# Mutating a nanobody against a Catonella glutaredoxin domain-containing protein

The target is a glutaredoxin domain-containing protein from Catonella: MITIYGSAMCPDCQNCKYNFDKYGVEYKFLDVHTNLQYLKEFLYHRDTNPVFDRLKKVYDICYPACIDEDGTVFTDWETYLRNKGLEPVYLA

The starting nanobody, numbered sequentially rather than by an antibody scheme: QVQLQESGGGLVQAGGSLRLSCAASGSTDRIKSTGWYRQAPGKEREFVAGISYEDRISYADSVKGRFTISRDNDTVYLQMNSLKPEDTAVYYCAARLISSSSLEPPKTYWGQGTQVTVSS

The two are predicted to dock like this:
């Protein structure tokens, strides 16, 4: 099960959830705008993991922040799907 | 805005090699991933290989072990070894830009394509 920190307002989060639902990827979505504990957990990852460094340089919020079962942090959910042989589909 | 220019296509005999290049220009600091797709006549465009700026790489099963994707700054390369006639297609470079908190809608930018023809 993948843990996802993000926002229901974020287009990339919407696409990520749509694809994970479509392909049956098990996840839980933690909307950081609804719960301060989720926000604190998200900020810990954003502030300590170098995966976010390039995104922060271009003034990005860094959603979705995905945490795999082994603790691997990633934002490139498209690569995650492609490594399972699944092609991302983008909402119009 | 991002512009993508593919190069390196051509005619090659089966078993041969080609190296494709995709040079990006424009707002390249906003690219989050770049990939290669291919389309043979009468077939749907299919994913070949991709690389993210998190340095994660993916390959289609049909090219694993034969193709290698790499990135050097704003140029992404596809080294294609052990080419087969079924690899004959137009190869397209595609880039996805950071859109998670962007005021811009999510968008994929495509190059014009480069022809790869593998003769038997």

Every structure and outcome here is a computed prediction, not a measurement of affinity.

## What does T28W/I31W do in CDR1?

It brings a predicted loss against the starting design, our first reference. The nanobody's T28 and I31 both make backbone hydrogen bonds to R54 on a target helix. Neither tryptophan keeps a steady contact, and the neighboring D29 loses its bond to R54 too. The bulky rings may displace the loop, though their separate effects are unknown.

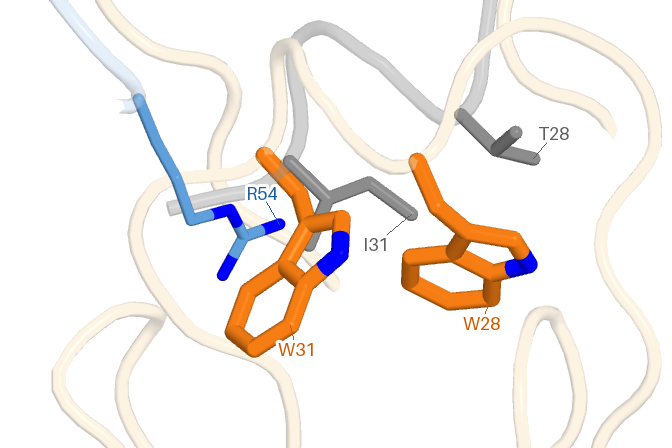
T28W/I31W beside the target's R54, with old side chains in gray, new ones in orange and target residues in blue. Each close-up shows one of several predicted models, with close polar atoms joined by dashes; the description keeps to bonds found in a majority of the models.

## How does D55G/P106L compare?

This pair gives a predicted gain and becomes the reference. In CDR3, proline 106 rests only on the target's P11, while leucine also reaches D12, N15 and Y90. The nanobody's R96 gains a salt bridge to D12 as its K32 loses one to E78. Position 55 in CDR2 has no steady contact before or after. The wider packing is an appealing explanation, but this mutant cannot separate the two mutations.

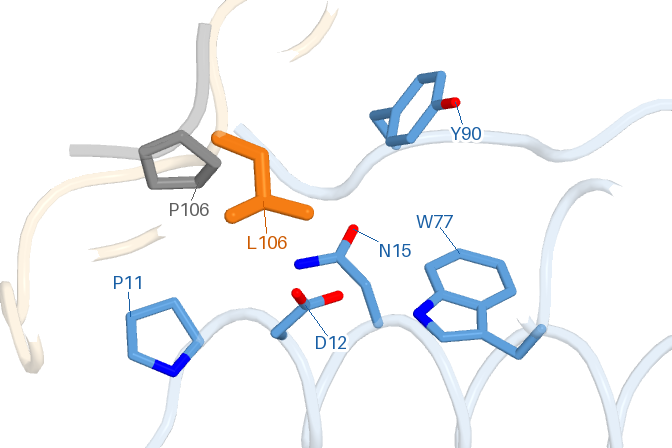
P106L among the target's P11, D12, N15, W77 and Y90.

## What happens with R30I/I31H?

The predicted loss is large. In CDR1, isoleucine 30 settles against the target's V58, which the arginine only grazed. However, histidine 31 has no steady contact, and the backbone bonds from positions 28, 29 and 31 to the target's R54 all disappear. A new hydrophobic contact seems a poor exchange for that anchoring.

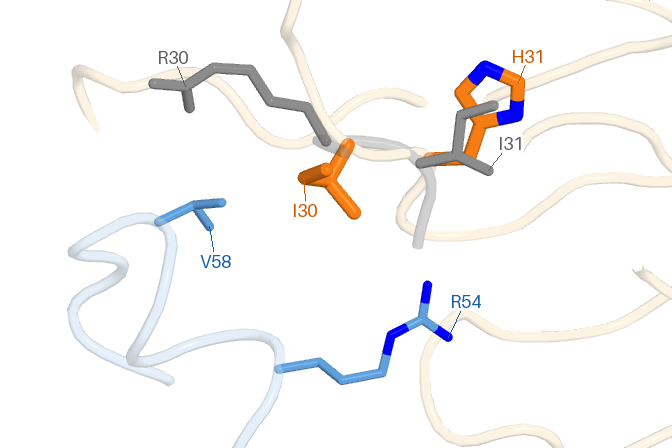
R30I/I31H near the target's R54 and V58.

## Where does R56Y/L103R lead?

It leads to another large predicted loss. The nanobody's R56, in CDR2, lies across the target's F74, D76 and T79 and forms a salt bridge with D76. Tyrosine keeps the F74 and T79 contacts but has no charge to offer the aspartate. In CDR3, arginine 103 gives up leucine's hydrophobic contact with the target's M9. Either change could contribute.

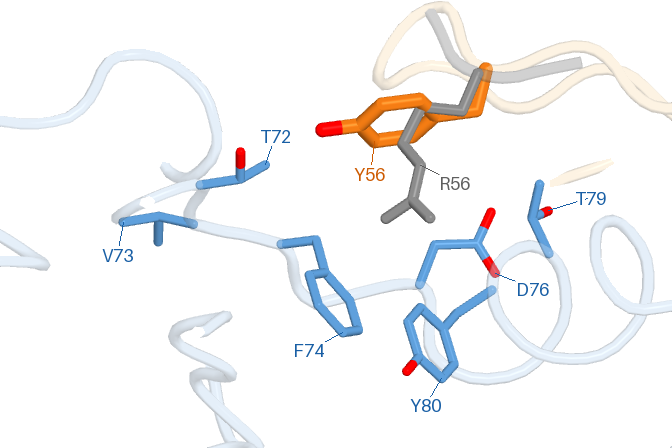
R56Y with the target's T72, V73, F74, D76, T79 and Y80.

## What is the effect of I31D?

The mutant suffers a large predicted loss. An aspartate near the target's R54 might sound attractive, but it only keeps the existing backbone bond and forms no salt bridge. Farther away, the nanobody's I98 leaves the target's V58, and its L106 leaves P11. Isoleucine's hydrophobic side chain may support the loop arrangement in a way a charged one cannot.

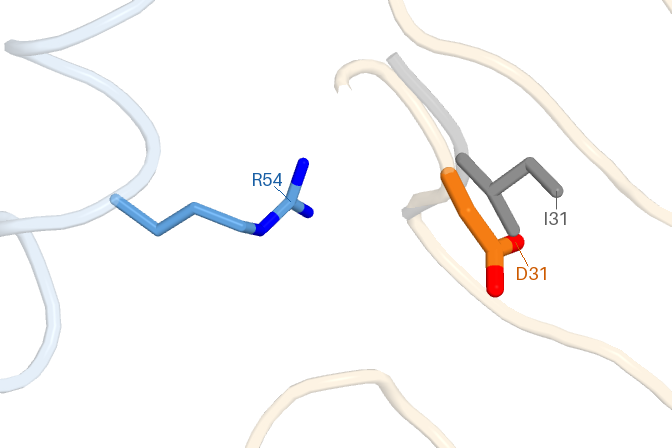
I31D next to the target's R54.

## How does Y53P fare in CDR2?

A predicted loss follows. Proline sits against the target's R54, as tyrosine does, but the nanobody's adjacent E54 loses its hydrogen bonds to the target's T75, and T28 loses its bond to R54. Proline restricts the backbone, so it may bend CDR2 away from the shape its neighbors need.

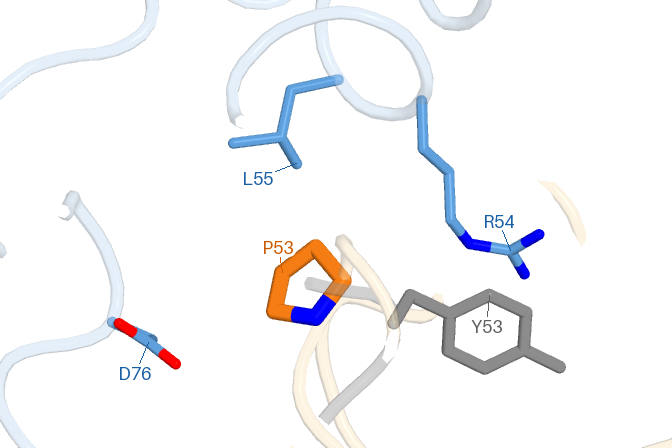
Y53P with the target's R54, L55 and D76.

## What does R96K change?

The swap produces a predicted loss. Lysine at this CDR3 position keeps the salt bridges to the target's D12 and E78, but packs against E78 instead of Y90. The nanobody's L106 also slips off P11. Charge alone appears insufficient here: arginine's flat guanidinium group probably suits the aromatic Y90 better.

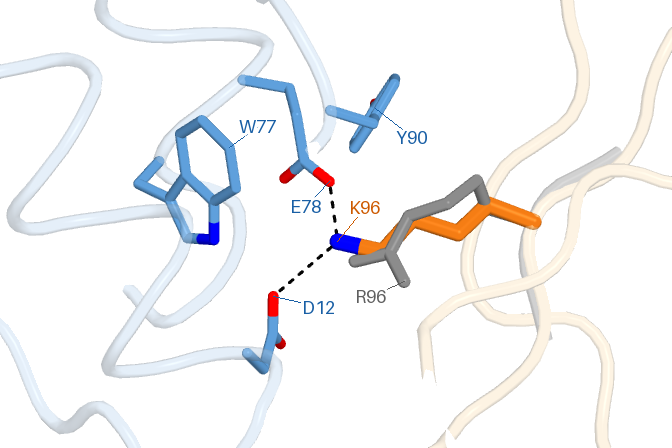
R96K among the target's D12, W77, E78 and Y90.

## What if L106P restores the original proline?

The prediction is essentially unchanged, and the reference keeps its leucine. Proline only brushes the target's P11 and N15, and the nanobody's R96 loses its bridge to D12 while K32 regains E78. Leucine's wider packing therefore looks dispensable. Since this mutant still carries D55G, the earlier gain may owe more to the glycine, perhaps through CDR2 flexibility or the removal of a negative charge.

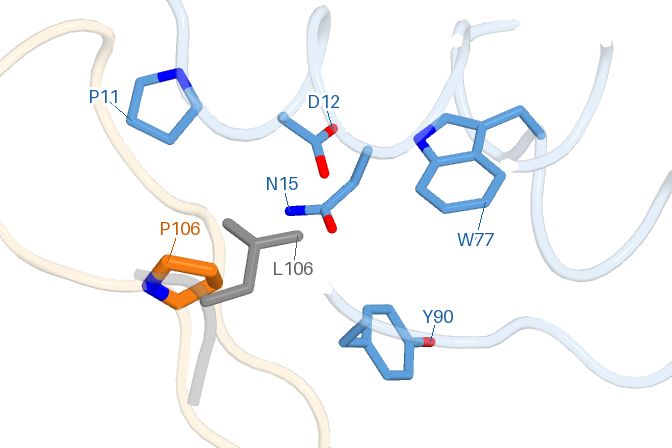
L106P with the target's P11, D12, N15, W77 and Y90.

## What does S58T do?

This small mutation causes a large predicted loss. Serine 58 in CDR2 lies against R82 on a target helix. Threonine keeps that contact and adds packing and a hydrogen bond to N83, while the nanobody's R56 loses the target's F74. The extra methyl group may crowd a tight spot, despite the added contacts.

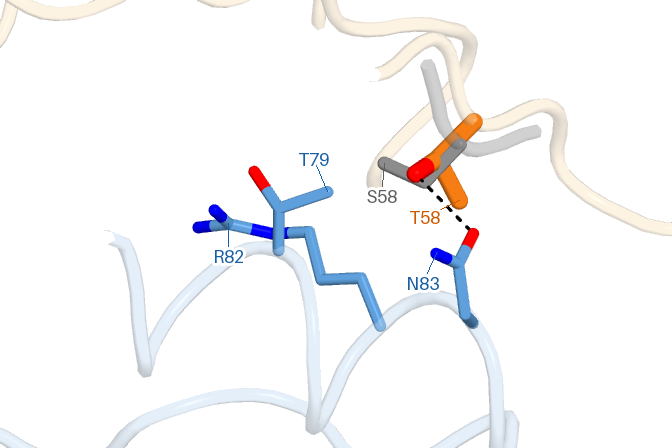
S58T against the target's T79, R82 and N83.

## And S58T together with D29Q?

Again, the predicted loss is large. In CDR1, glutamine 29 retains the backbone bond to the target's R54 and adds contact with V58. Threonine 58 bonds to the target's N83 as before, and the framework's Y37 loses a hydrogen bond to the target's E87. S58T alone is enough for a loss of this kind, and D29Q does not rescue it.

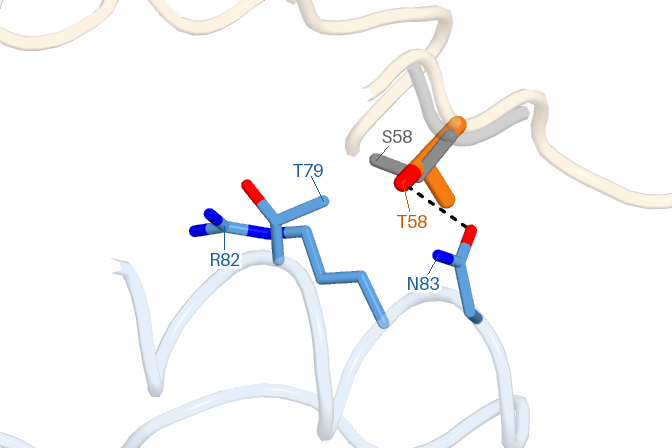
S58T from the double mutant, with the target's T79, R82 and N83.

## How does D29E turn out?

It comes out about level with the reference and is not kept. Glutamate makes the same backbone hydrogen bond to the target's R54 as aspartate. Because that bond uses the main chain, a slightly longer side chain of the same charge plausibly matters little.

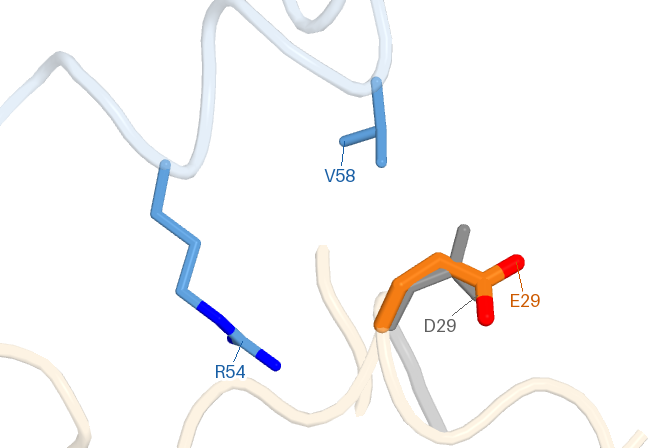
D29E near the target's R54 and V58.

## What about I31V?

There is no clear predicted change, so isoleucine stays. Valine preserves the backbone bond to the target's R54, and the framework's Y37 picks up packing against the target's E87. Valine and isoleucine are both hydrophobic and branched close to the backbone, which may be what CDR1 needs here.

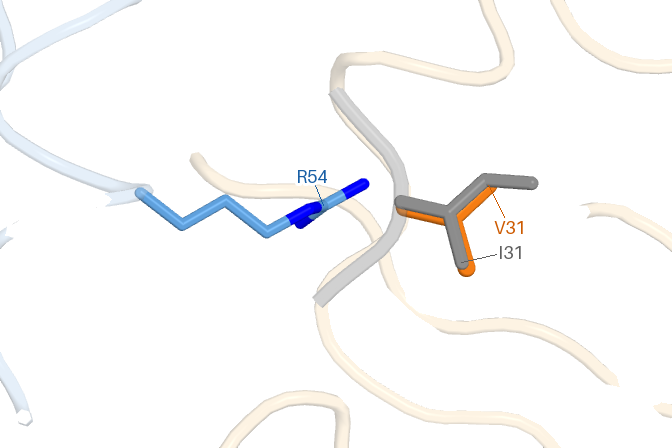
I31V beside the target's R54.

## What follows from L103V?

The prediction holds steady, and the reference remains. The shorter valine in CDR3 loses leucine's contact with the target's M9 and only skims P11. That contact seems to contribute little, which hints that its removal was not the main problem in R56Y/L103R.

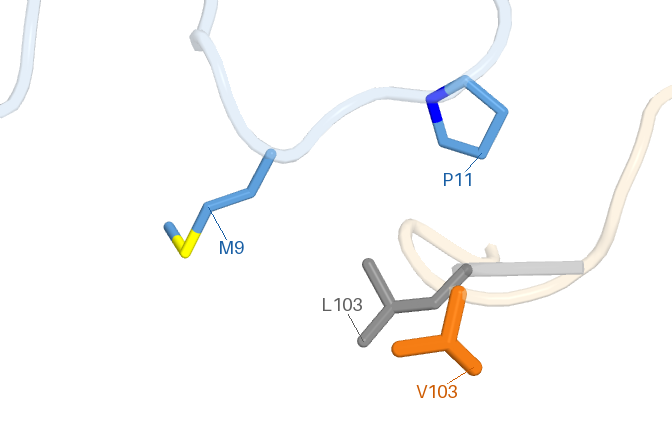
L103V near the target's M9 and P11.

## How does R56N compare?

The result is a predicted loss. Short, neutral asparagine touches only the target's T79, giving up arginine's packing on F74 and its salt bridge to D76. The nanobody's S52 also stops packing against D76. Together with the tyrosine mutant, this suggests that position 56 benefits from reach and positive charge.

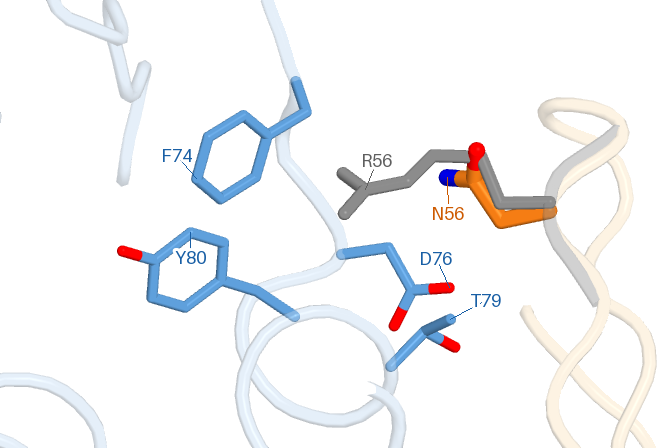
R56N with the target's F74, D76, T79 and Y80.

## What does P105Y do in CDR3?

It registers a predicted loss, although neither residue has a steady target contact. Next door, the nanobody's L106 pulls away from the target's D12 and N15, and R96 loses its bridge to D12. Similar contacts vanish without cost in L106P, so they explain little. Proline may instead help hold the loop's shape.

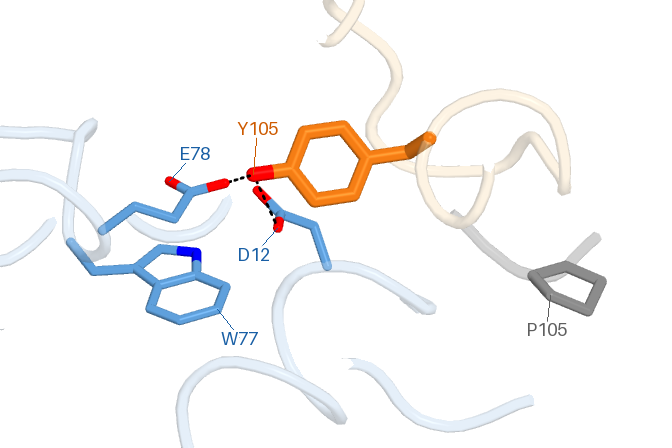
P105Y near the target's D12, W77 and E78, with the old binder laid onto the new pose.

## What happens with S58N?

Asparagine incurs a large predicted loss. It stays against the target's R82 and adds a hydrogen bond to N83, while the nanobody's S52 loses its packing on D76. Like threonine, it is bigger than serine, and its new bond may come at the price of shifting CDR2.

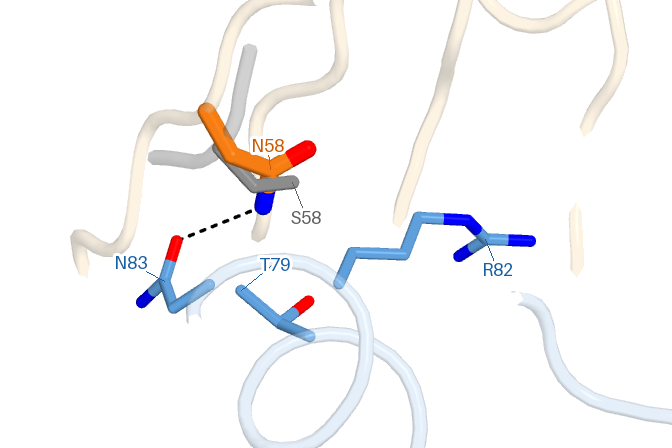
S58N against the target's T79, R82 and N83.

## How does I31E/S102T fare?

The pair shows a large predicted loss. Glutamate 31 keeps the backbone bond to the target's R54 without forming a salt bridge, and CDR3 position 102 only grazes P11 as either serine or threonine. As in I31D, the nanobody's I98 leaves the target's V58 and L106 leaves P11. That resemblance points toward the acid at 31, though S102T is not tested alone.

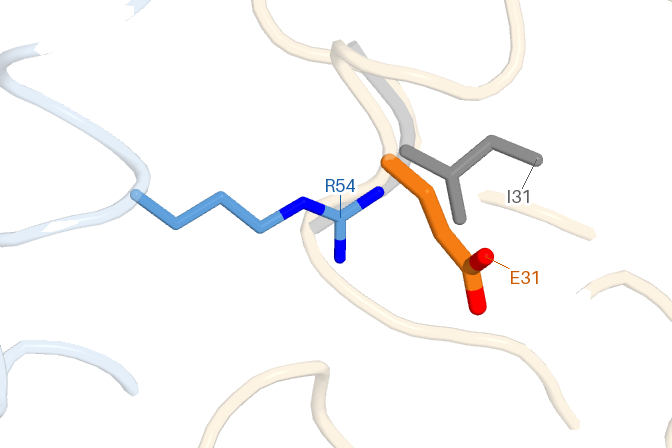
I31E from the double mutant, beside the target's R54.

## What is the effect of I98L?

It yields a predicted gain and becomes the new reference. Isoleucine in CDR3 packs against the target's L55, V58 and D60, whereas leucine keeps only L55, and the nanobody's S102 now meets M9. The contacts do not readily explain the improvement. Leucine branches farther from the backbone and may let the loop sit more comfortably.

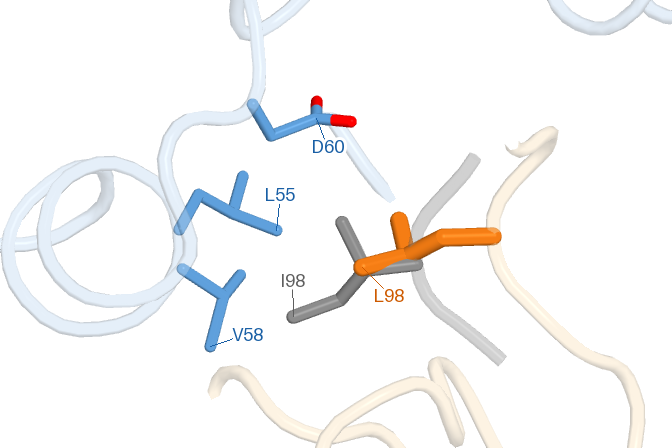
I98L with the target's L55, V58 and D60.

## What does S58A do?

Alanine delivers a predicted gain and is carried forward. It packs against the target's R82 and N83, without the hydrogen bond that threonine and asparagine make. Nearby, the nanobody's R56 shifts from the target's F74 to Y80, and its E54 takes up contact with F74. All three substitutions fit the idea that space is limited here, and that a small side chain lets CDR2 nestle against the helix.

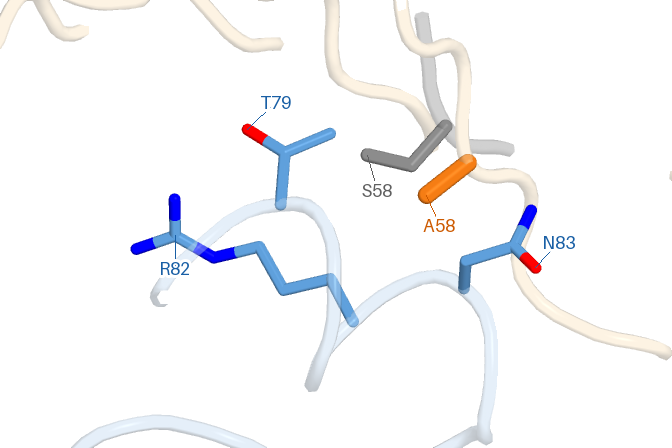
S58A against the target's T79, R82 and N83.

## What the target wants from a binder

The best design carries D55G/S58A/I98L/P106L. It shows a large predicted gain over the start, with a confidently modelled interface.

Its sequence is: QVQLQESGGGLVQAGGSLRLSCAASGSTDRIKSTGWYRQAPGKEREFVAGISYEGRIAYADSVKGRFTISRDNDTVYLQMNSLKPEDTAVYYCAARLLSSSSLEPLKTYWGQGTQVTVSS

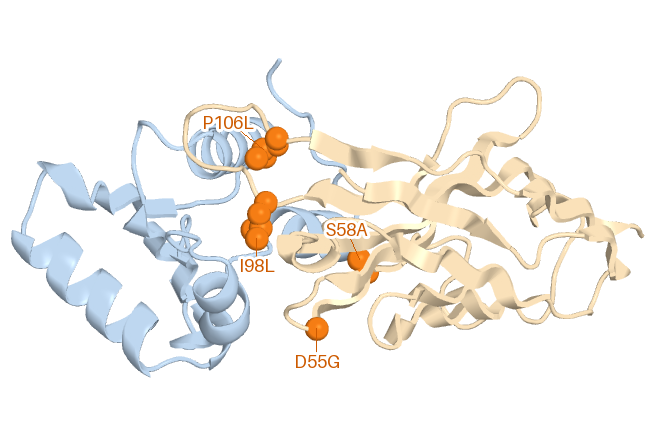
The final complex, with the target in pale blue, the nanobody in pale orange and side chains that differ from the start as orange spheres.

The predictions favor a CDR1 that presents the backbone of residues 28, 29 and 31 to the target's R54. Position 31 suits a compact hydrophobic residue, isoleucine or valine, and position 29 accepts either acid.

The target's acidic residues are best met by positive charge. The nanobody's R56 pairs with D76, K32 with D12, and R96 with D12 and E78 while resting on Y90. At 96, arginine is preferred to lysine.

In CDR2, S52 and E54 supply hydrogen bonds around the target's T75 and D76, with Y53 against R54. Glycine is favored at 55, probably for indirect reasons. Position 58 does best as alanine against the target's R82 and N83, a helix also held by the nanobody's Y37, F47 and I57 backbone. In CDR3, the predictions favor leucine at 98 against the target's L55 and proline at 105, while 103 and 106 are more forgiving.

They disfavor acids or bulky rings at 31, proline at 53, removing the arginine at 56, and anything tried at 58 that is larger than serine, even when it adds a hydrogen bond.